# Minibinder against a cupin type-2 domain-containing protein from *Clonostachys*

The target is a cupin type-2 domain-containing protein from *Clonostachys*, possibly a single domain of it.

Target sequence: MAAPVSVPDVIASITSHWSPHLVATTNDHDVKVVKIDGAFIWHAHQNTDELFYLISGKLTMEMEEGAALGGARAETRKILMKPGDMFNVPKGVRHRPVAEDAVIMVIEKEDTVNTGDQVDSERTRVDKDAR

Starting binder, 73 residues: SAEEALRILESIKDPAARRAFLVAHYRKHFSNGPGLSEEALRRYAESPNGEKFLEKFRELLRAKVERERRRAQ

The predicted pose of the binder on its target:
């Protein structure tokens, strides 16, 4: 039987940005906590939604609208989140979080790699099991 | 299983064969598969960053093996 995980204690233990820490699993989904600052790469997850919960700091979720209208370039939708907000990024939607010293919780299917549909050895991070 | 995949990968001596294993097996172990084509994987595996990504694949598999073992206990 697992003991409860203290999310505040896990947060205090995190020493690097963009390093997902697994704090719980439920059914076929993972719950992860991440410290983030600056912009991540544009990416999508074809097999999972990505549910974001902002614990602290500032987060803007940038999302790409579909194909260009009448030949115009694709448009970026920017969603400003406040601490306590949840926002779901649907599967297949290109997005990137842009943060100012933020802490987020992410809920997504197991075996999801943070860089999604991108091959990027430097940005790909192995989850740290903090359970 | 991730454990079988890791064991096979670690038994392969030839670097090119290791990268081929990555191309053939990455997508089925990680849920991003449909968004990442085999051709994109092959191009990256054959690029100067291919060896770094192969090591990342190995690290991801190790973490998955550990998760599977914990789940079984």
């Amino acid at each position: 039987m697992a003991a409860p995980v203290s999310v505040p204690d896990v947060i205090a233990s995190i020493t690097s940005h963009w390093s997902p820490h697994l704090v719980a699993t439920t059914n076929d989904h993972d719950v992860k906590v991440v410290k983030i600052d600056g912009a991540f790469i544009w990416h999508a997850h074809q097999n999972t939604d990505e549910l974001f919960y902002l614990i602290s700091g500032k987060l803007t979720m940038e999302m790409e609208e579909g194909a260009a209208l009448g030949g115009a370039r694709a448009e970026t939708r920017k969603i400003l989140m406040k601490p306590g907000d949840m926002f779901n990024v649907p599967k297949g939607v290109r997005h990137r979080p842009v943060a100012e010293d933020a802490v987020i919780m992410v809920i997504e299917k197991e075996d999801t790699v943070n860089t999604g549909d991108q091959v990027d050895s430097e940005r790909t991070r192995v989850d740290k099991d903090a359970r | 299983s991730a454990e079988e995949a890791l064991r096979i990968l670690e038994s392969i001596k030839d670097p090119a064969a290791r990268r081929a294993f990555l191309v053939a097996h990455y997508r089925k172990h990680f849920s991003n598969g449909p968004g990442l084509s085999e051709e994109a994987l092959r191009r990256y595996a054959e690029s100067p960053n291919g060896e770094k990504f192969l090591e990342k694949f190995r690290e991801l598999l190790r973490a998955k093996v550990e998760r599977e073992r914990r789940r079984a206990q």

The structures here are models, and the verdicts on each mutation come from computed interface predictions, not from measured binding.

## 1. Y26→F + K56→H

Y26, on the binder's helix 2, only grazes the target's V113. K56, on helix 4, packs against the target's T124, and its side chain hydrogen-bonds to that residue's backbone. The trial replaces Y26 with phenylalanine, which lacks the hydroxyl, and K56 with histidine, a smaller and less basic side chain.

Against the starting design, the first incumbent, the pair is predicted to be strongly deleterious, so the incumbent stays. The model does not place this variant reliably enough for new contacts to be read, and the old contacts alone do not say which mutation is at fault.

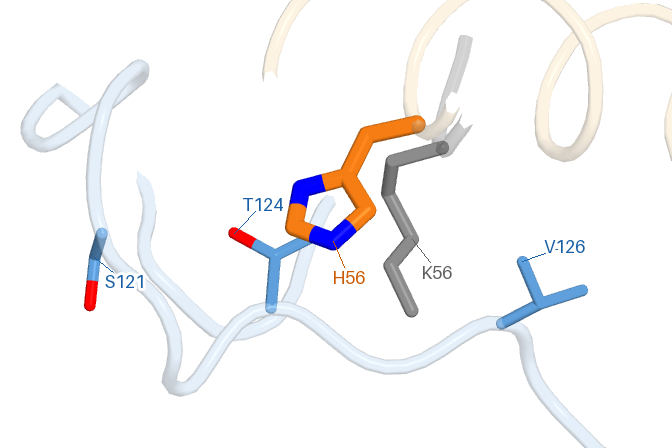
Binder mutation K56→H near target residues S121, T124 and V126, with the old side chain in gray, the new one in orange and the target's residues in blue. Dashes in these pictures mark polar contacts in a single prediction; the text follows the consensus of the predictions, so the two can differ.

## 2. N32→Y + P34→V

Both positions lie in the loop after helix 2. N32 is well occupied: its side chain hydrogen-bonds to the target's H45 and to the backbone of V113 and G116, and it packs on G116. P34 packs on the target's N47.

The double mutation is computed to be highly unfavorable, and the incumbent is kept. Y32 makes only light contact with the target's Q46, N47 and G116, while V34 rests on Q46 instead of N47. The likely reason is that a bulky aromatic ring does not replace the hydrogen bonds of the small, polar asparagine, though the change at P34 may contribute.

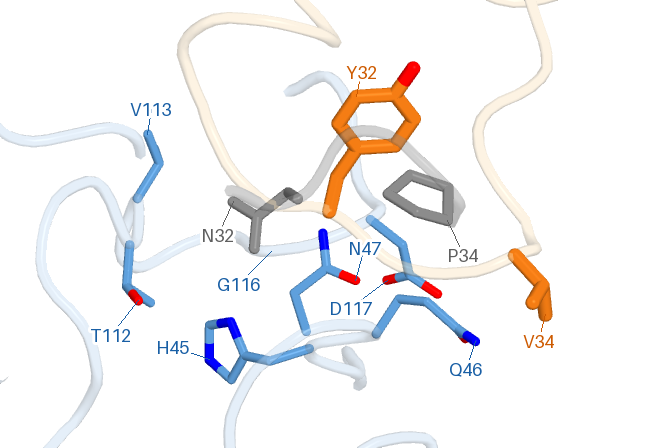
Binder mutations N32→Y and P34→V near target residues H45, Q46, N47, T112, V113, G116 and D117.

## 3. K52→M + R71→Y

These two helix 4 residues each form a salt bridge with a target acid: K52 with E122, and R71 with E110. Both replacements are uncharged.

Relative to the incumbent, this combination is predicted to be strongly deleterious and is dropped. M52 packs on the target's S121, but Y71 finds no lasting partner. Nearby, the binder's Y44 loses its hydrogen bonds to S121, and F53 no longer packs there. Losing two positive charges that face acids is a plausible cost, but the trial cannot divide it between the two positions.

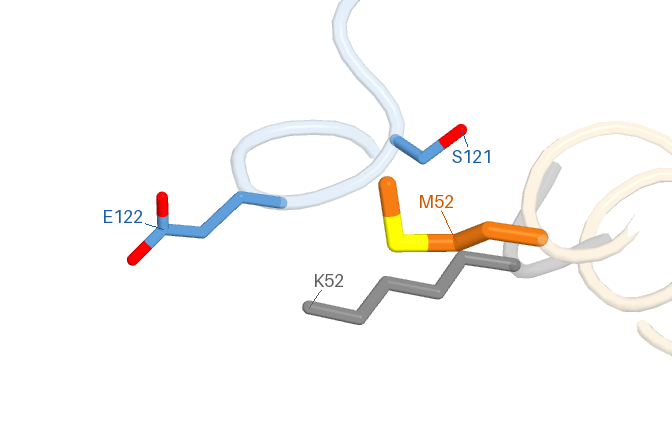
Binder mutation K52→M near target residues S121 and E122.

## 4. Y44→M + K52→T

Y44, on helix 3, packs on the target's V119 and hydrogen-bonds to S121, through both its side chain and its backbone. K52 is again the partner of E122. Here methionine replaces the tyrosine, and threonine replaces the lysine.

This pair is computed to be favorable, and it becomes the new incumbent. M44 packs on the target's V119, D120 and S121, and T52 packs on S121. The binder's A40 and L41 now also reach V119, and F53 reaches D120, while K56 stops packing on T124. A flexible, nonpolar side chain at 44 probably suits V119. The K52–E122 salt bridge appears dispensable in this setting, but the two mutations are not separated.

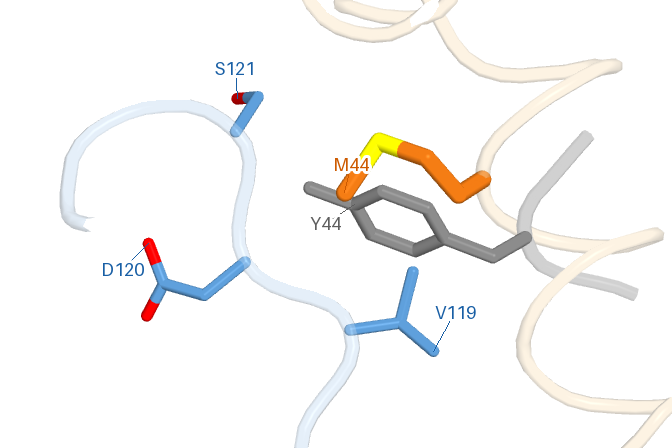
Binder mutation Y44→M near target residues V119, D120 and S121.

## 5. G33→N + K56→E

G33, in the loop after helix 2, lightly touches the target's N47. In the new incumbent, the K56 side chain hydrogen-bonds to the backbone of the target's S121 and T124. The mutations put asparagine at 33 and reverse the charge at 56.

The prediction is strongly deleterious, so M44 and T52 remain in an otherwise unchanged incumbent. No trustworthy placement emerges, and so no new contacts can be described. A negative charge at 56 would sit close to the target's E122, and like-charge repulsion may be part of the problem; the effect of G33→N is unknown.

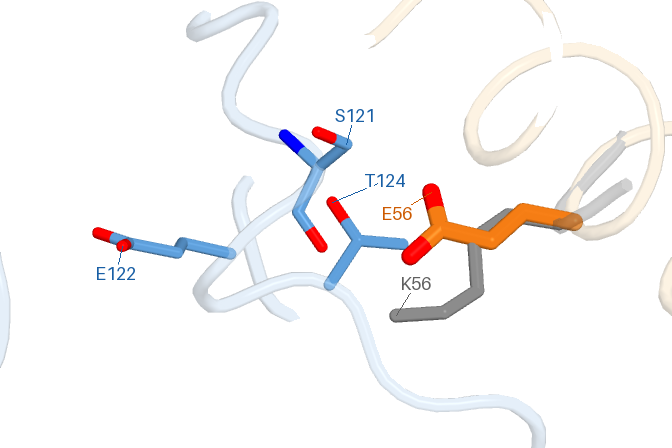
Binder mutation K56→E near target residues S121, E122 and T124.

## 6. E59→D + R70→Y

On helix 4, E59 packs against the target's V126. R70 forms a salt bridge with D129 and also packs on R131, a residue of its own charge. The trial shortens the acid at 59 and puts a neutral aromatic at 70.

Compared with the incumbent, the result is computed to be unfavorable, and neither mutation is kept. D59 merely brushes V126. Y70 still packs on R131 but has no salt bridge with D129. The binder's A40 also loses V119, and K56 loses one hydrogen bond, to the backbone of S121. The missing charge pair at D129 is a reasonable explanation, with the weaker contact at 59 as a possible second.

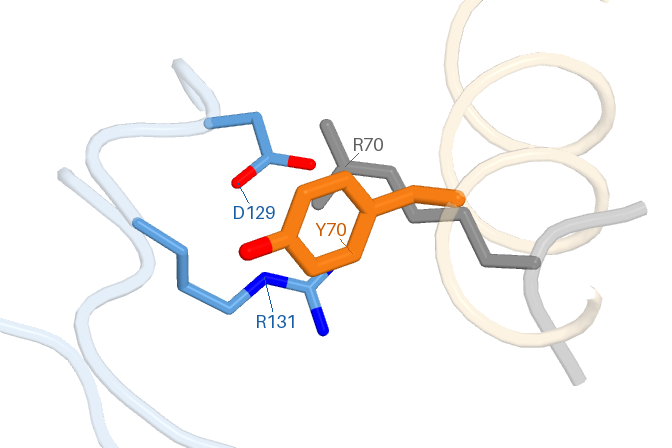
Binder mutation R70→Y near target residues D129 and R131.

## 7. A24→D + M44→Y

A24, on helix 2, has no lasting contact with the target. M44 packs on V119, D120 and S121. The second mutation restores the tyrosine of the starting design, now alongside T52.

The model predicts a deleterious change, and M44 stays in the incumbent. Y44 regains its hydrogen bonds to S121 and still packs on V119, while D24 touches nothing. However, the binder's A40 and L41 both lose V119, and N32 loses its hydrogen bond to the backbone of G116, although K56 packs on T124 again. The recovered polar contacts may not make up for the lost nonpolar packing, but an effect from A24→D cannot be excluded.

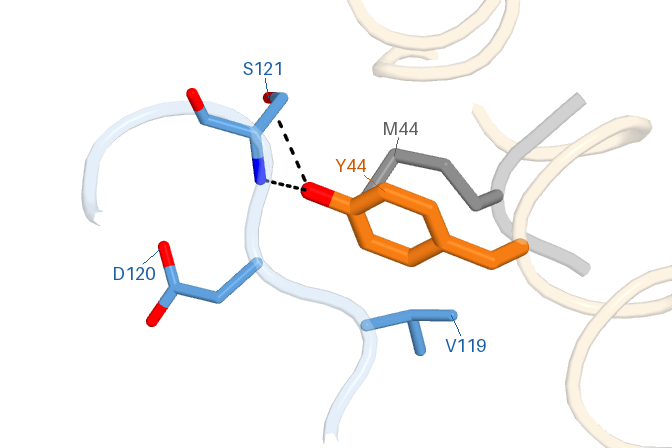
Binder mutation M44→Y near target residues V119, D120 and S121.

## 8. S31→D + K56→E

S31, in the loop after helix 2, hydrogen-bonds to the target's N47 through its backbone. K56 holds the backbone of S121 and T124 through its side chain. Both mutations introduce a negative charge.

This pair is computed to be highly unfavorable, and the incumbent is unchanged. The whole pose shifts. D31 hydrogen-bonds to the target's H45, and E56 packs on S121, but N32 loses its contacts with G116 and A40 loses V119. As in trial 5, glutamate at 56 comes with the loss of both lysine hydrogen bonds and places an acid in an acidic neighborhood. That is a likely handicap, though D31 is not cleared by this result.

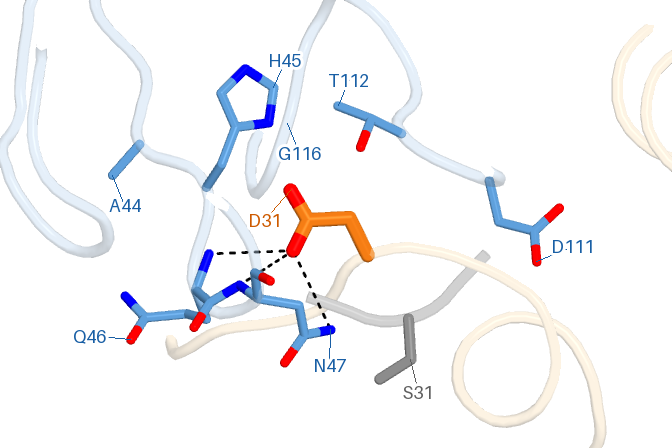
Binder mutation S31→D near target residues A44, H45, Q46, N47, D111, T112 and G116.

## 9. L36→Q + L60→I

L36, in the loop before helix 3, packs on the target's D117 and V119. L60, on helix 4, packs on V113 and V126. One mutation swaps a nonpolar side chain for a polar one; the other changes only the shape of a nonpolar one.

The double mutant is predicted to be deleterious, so both leucines stay. Q36 keeps its packing and adds two hydrogen bonds, one from its side chain to the backbone of G116 and one between its backbone and that of D117. I60 keeps V113 but loses V126, and both N32 and A40 lose contacts as well. The lost nonpolar contact with V126 may matter, but the gains at 36 show that counting contacts does not settle the question.

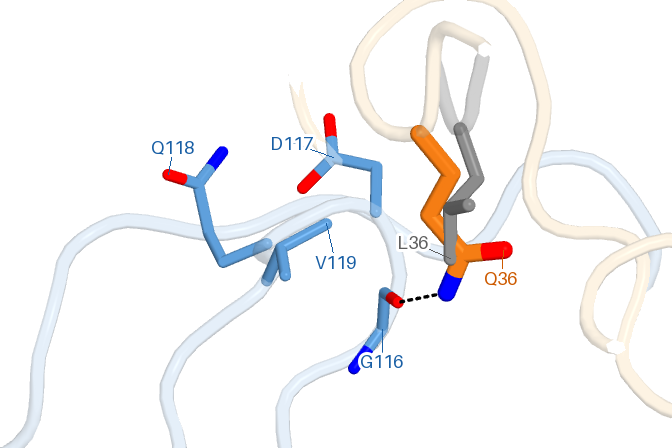
Binder mutation L36→Q near target residues G116, D117, Q118 and V119.

## 10. M44→K + K56→H

M44 packs on the target's V119, D120 and S121, and K56 hydrogen-bonds to the backbone of S121 and T124. The trial moves a positive charge onto position 44 and returns to histidine at 56, a mutation first seen in trial 1.

The combination is computed to be favorable and replaces the incumbent. K44 packs on V119 and D120 and forms a salt bridge with D120. H56 packs on E122 and T124. Around them, the binder's S47 hydrogen-bonds to D120, N49 packs on D120, and Y26 reaches V119, while L36, A40 and L41 lose their packing on V119. The opposite charges of K44 and D120 probably help. Histidine at 56 is at least tolerated here, whatever happened alongside Y26→F.

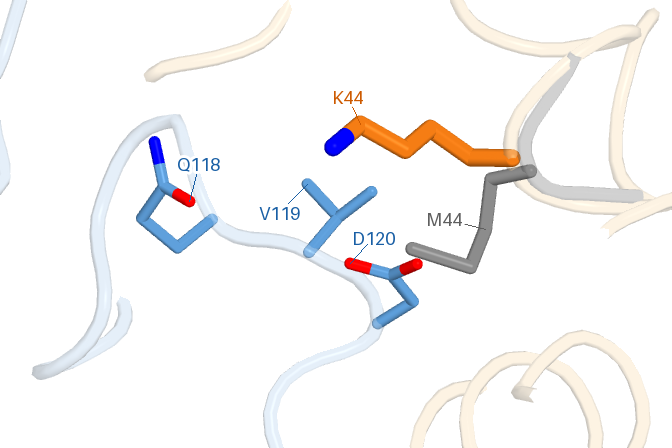
Binder mutation M44→K near target residues Q118, V119 and D120, with the old binder laid onto the new pose.

## 11. K44→Y + R71→K

K44 now has its salt bridge with the target's D120, along with packing on V119 and D120. R71 pairs with E110. Tyrosine returns at 44, and 71 receives a different positively charged side chain.

Against the incumbent, this pair is predicted to be strongly deleterious, and K44 and R71 are retained. Y44 keeps the packing but not the salt bridge, and K71 has no lasting contact. The binder's S47 loses D120, while T52 and H56 lose E122. Two charge pairs vanish together, which plausibly explains much of the drop. At 71, positive charge alone does not preserve the contact with E110.

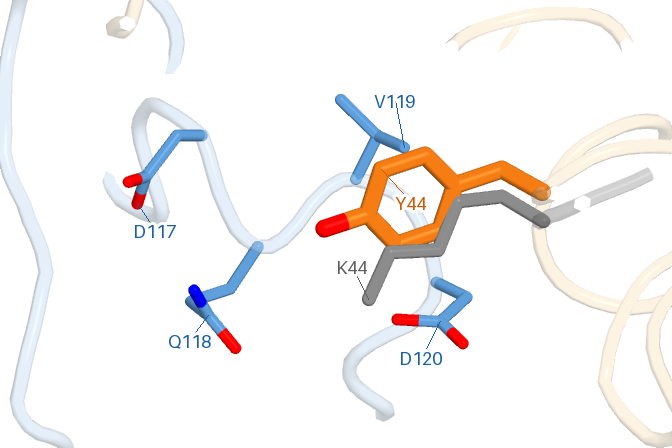
Binder mutation K44→Y near target residues D117, Q118, V119 and D120.

## 12. L36→A + R70→M

L36 now only skims the target's D117 and V119. R70 forms a salt bridge with D129 and sits near the similarly charged R131. Alanine cuts back the first side chain, and methionine removes the charge of the second.

The outcome is computed to be highly unfavorable, and the incumbent stands. The variant's position on the target is too uncertain to give new contacts. Methionine cannot pair with D129 by charge, which may well hurt, but the share due to L36→A remains open.

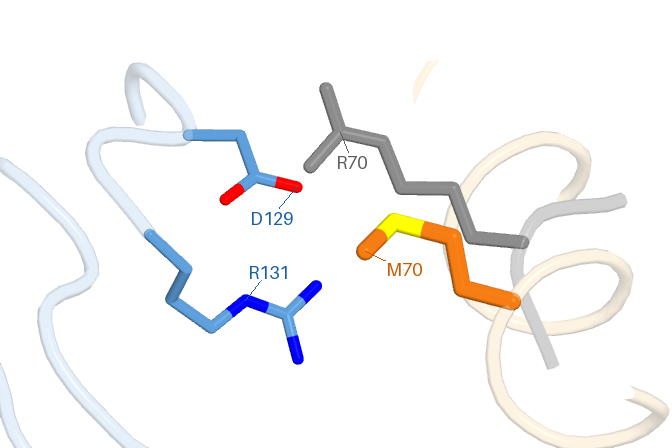
Binder mutation R70→M near target residues D129 and R131.

## 13. E59→Y + R70→M

The same change at 70 comes with a different partner. E59 makes slight contact with the target's V126, and R70 still pairs with D129.

Once more the prediction is strongly deleterious, and neither mutation is carried forward. Y59 does pack on V126, but M70 has no lasting contact and the pose shifts. The binder's Y26 loses V119, and F30 trades V113 for D111. S31 hydrogen-bonds to the target's K109 and, through its backbone, to D111, but loses its backbone-to-backbone bond with D111. The loss of arginine's charge opposite D129 is again the simplest suspect, although tyrosine at 59 could be driving the shift.

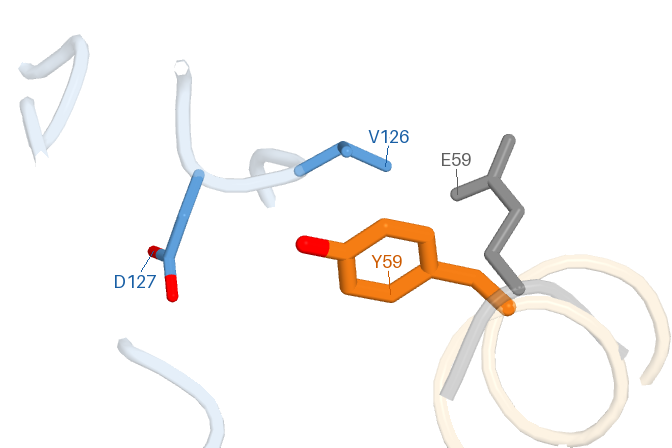
Binder mutation E59→Y near target residues V126 and D127, with the old binder laid onto the new pose.

## 14. K44→F + L60→T

K44 supplies the salt bridge with the target's D120, and L60 packs on V113 and V126. Phenylalanine removes a charge, while threonine makes a nonpolar position smaller and more polar.

Measured against the incumbent, the pair is computed to be highly unfavorable and is left out. The model gives no dependable pose, so there are no new contacts to compare. Phenylalanine cannot form the salt bridge with D120, and threonine offers less nonpolar surface to the two valines; either could be costly.

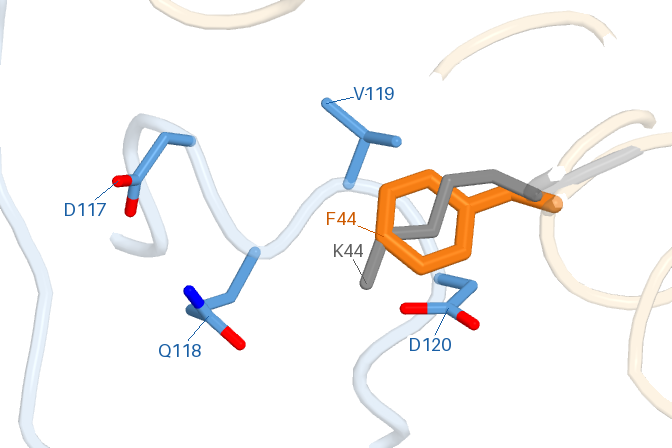
Binder mutation K44→F near target residues D117, Q118, V119 and D120, with the variant laid onto the earlier design's pose.

## 15. P34→Q + L36→H

Both mutations bring polar side chains into the loop between helices 2 and 3. P34 packs on the target's N47, and L36 lightly touches D117 and V119.

The trial is predicted to be strongly deleterious, leaving P34 and L36 in place. Q34 makes only faint contacts, with Q46, N47, G116 and D117. H36 packs on D117 and V119, and its side chain hydrogen-bonds to the backbone of G116. As the pose shifts, H56 gains contacts with D120 and R67 gains a salt bridge with D111, but Y26 loses V119 and S31 loses its backbone bonds to N47 and D111. The new contacts do not account for so large a drop.

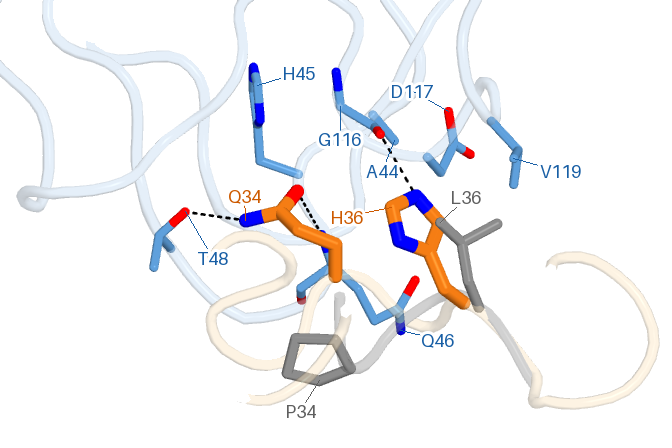
Binder mutations P34→Q and L36→H near target residues A44, H45, Q46, T48, G116, D117 and V119, with the old binder laid onto the new pose.

## 16. K64→S + R67→K

On helix 4, K64 packs on the target's D111 and forms a salt bridge with it. R67 forms salt bridges with D30 and E110. Serine removes one charge; lysine keeps the other on a different side chain.

This change is computed to be highly unfavorable, and the incumbent continues. S64 has no lasting contact. K67 packs on the target's L22 and pairs with D30 and D111, but not E110. L36 picks up V119, yet S31 loses its hydrogen bond to the backbone of D111, S47 loses D120 and T52 loses E122. Removing the charge at 64 is a likely cost opposite so many acids, and the arginine-to-lysine change may add to it.

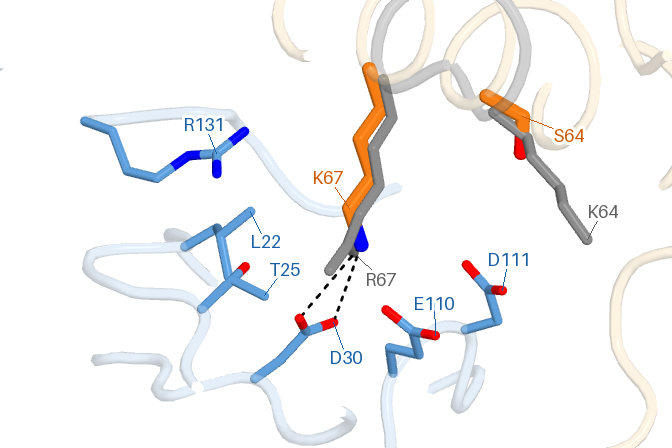
Binder mutations R67→K and K64→S near target residues L22, T25, D30, E110, D111 and R131.

## 17. H29→R + S47→K

H29, on helix 2, touches the target's D111 only lightly. S47, in the loop before helix 4, hydrogen-bonds to D120. Both new side chains are long and positively charged.

The verdict is strongly deleterious by prediction, and S47 remains. R29 touches D111 no more than the histidine does, and K47 finds no lasting partner. L36 gains V119, but F30 loses V113, and S31 loses its hydrogen bond to T112 and its backbone-to-backbone bond with D111. Lysine could in principle pair with D120, so the contacts show what is lost but not why.

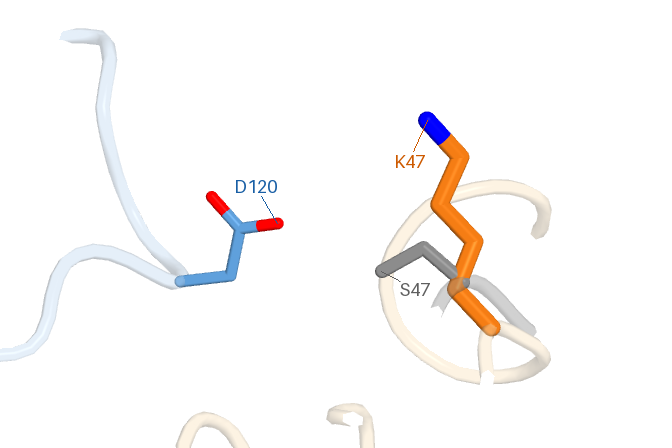
Binder mutation S47→K near target residue D120.

## 18. V23→A + S31→D

V23, on helix 2, has no lasting contact with the target. S31 has several: its backbone hydrogen-bonds to N47 and to the backbone of D111, and its side chain to T112 and the backbone of D111. The trial trims the valine and brings back the aspartate of trial 8, this time without glutamate at 56.

The pair is computed to be favorable and becomes the incumbent. D31 has a single hydrogen bond, from its side chain to N47. L36 packs on V119, while N32 loses G116 and P34 loses N47. With fewer contacts listed around the loop, the contacts do not explain the gain, and the two mutations cannot be told apart.

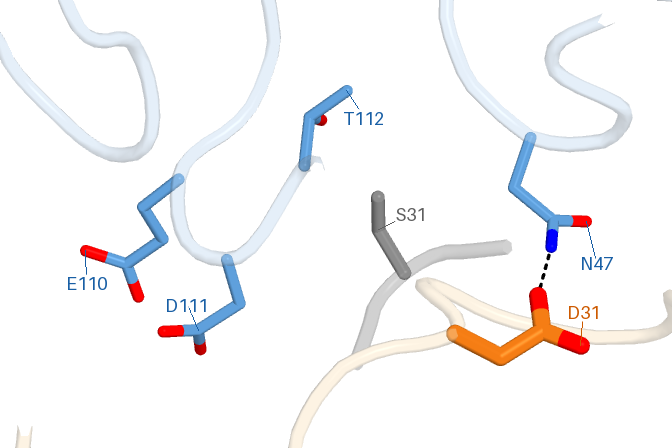
Binder mutation S31→D near target residues N47, E110, D111 and T112.

## The final design

The last incumbent is the best design overall. It differs from the start by V23→A, S31→D, Y44→K, K52→T and K56→H, and its predicted interface ranks far better.

Final binder sequence: SAEEALRILESIKDPAARRAFLAAHYRKHFDNGPGLSEEALRRKAESPNGETFLEHFRELLRAKVERERRRAQ

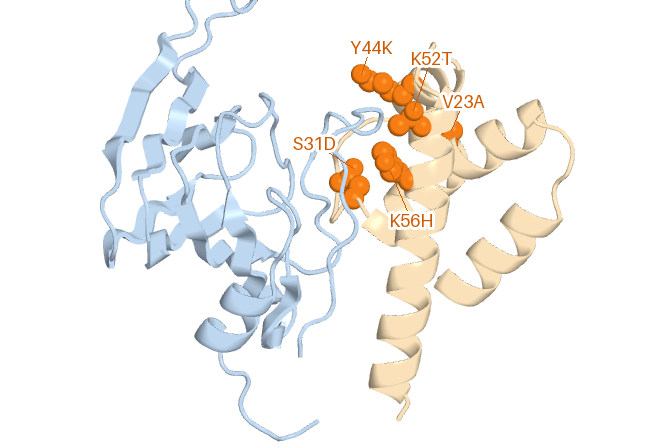
The whole final complex, with the target in pale blue, the binder in pale orange and the side chains that differ from the start as orange spheres.

## What this target wants from a binder

The predictions favor a positively charged helix 4 facing the target's acids. In the final model, K64 pairs with D111, R67 with D30 and E110, R70 with D129, and R71 with E110. Every trial that alters one of these positions fares worse, though always with a second mutation. Arginine looks like the safer choice at 70 and 71: neutral replacements at 70 lose D129, and even lysine at 71 loses E110.

Position 44 needs to serve both V119 and D120. Methionine and then lysine appear in improved designs, while returning to tyrosine goes with a decline each time. Lysine, which combines packing with a salt bridge to D120, is the best-supported choice. S47 and N49 add polar contacts with D120, and lysine at 47 is best avoided.

Nonpolar side chains suit the target's valines. Keep leucine at 60 for V113 and V126, F30 for V113, and F53 for V119. Leucine is also the safest choice at 36, where alanine, glutamine and histidine all appear in weaker designs, even when the polar ones gain contacts.

Some positions depend on their surroundings. Histidine at 56 appears in both a poor and an improved design, as does aspartate at 31, so neither is a rule. Glutamate at 56 fares badly both times, which argues against adding negative charge near E122. Threonine at 52 is acceptable despite giving up a salt bridge. In the loop, N32 and P34 are better left alone than replaced by the larger or more polar side chains tried there.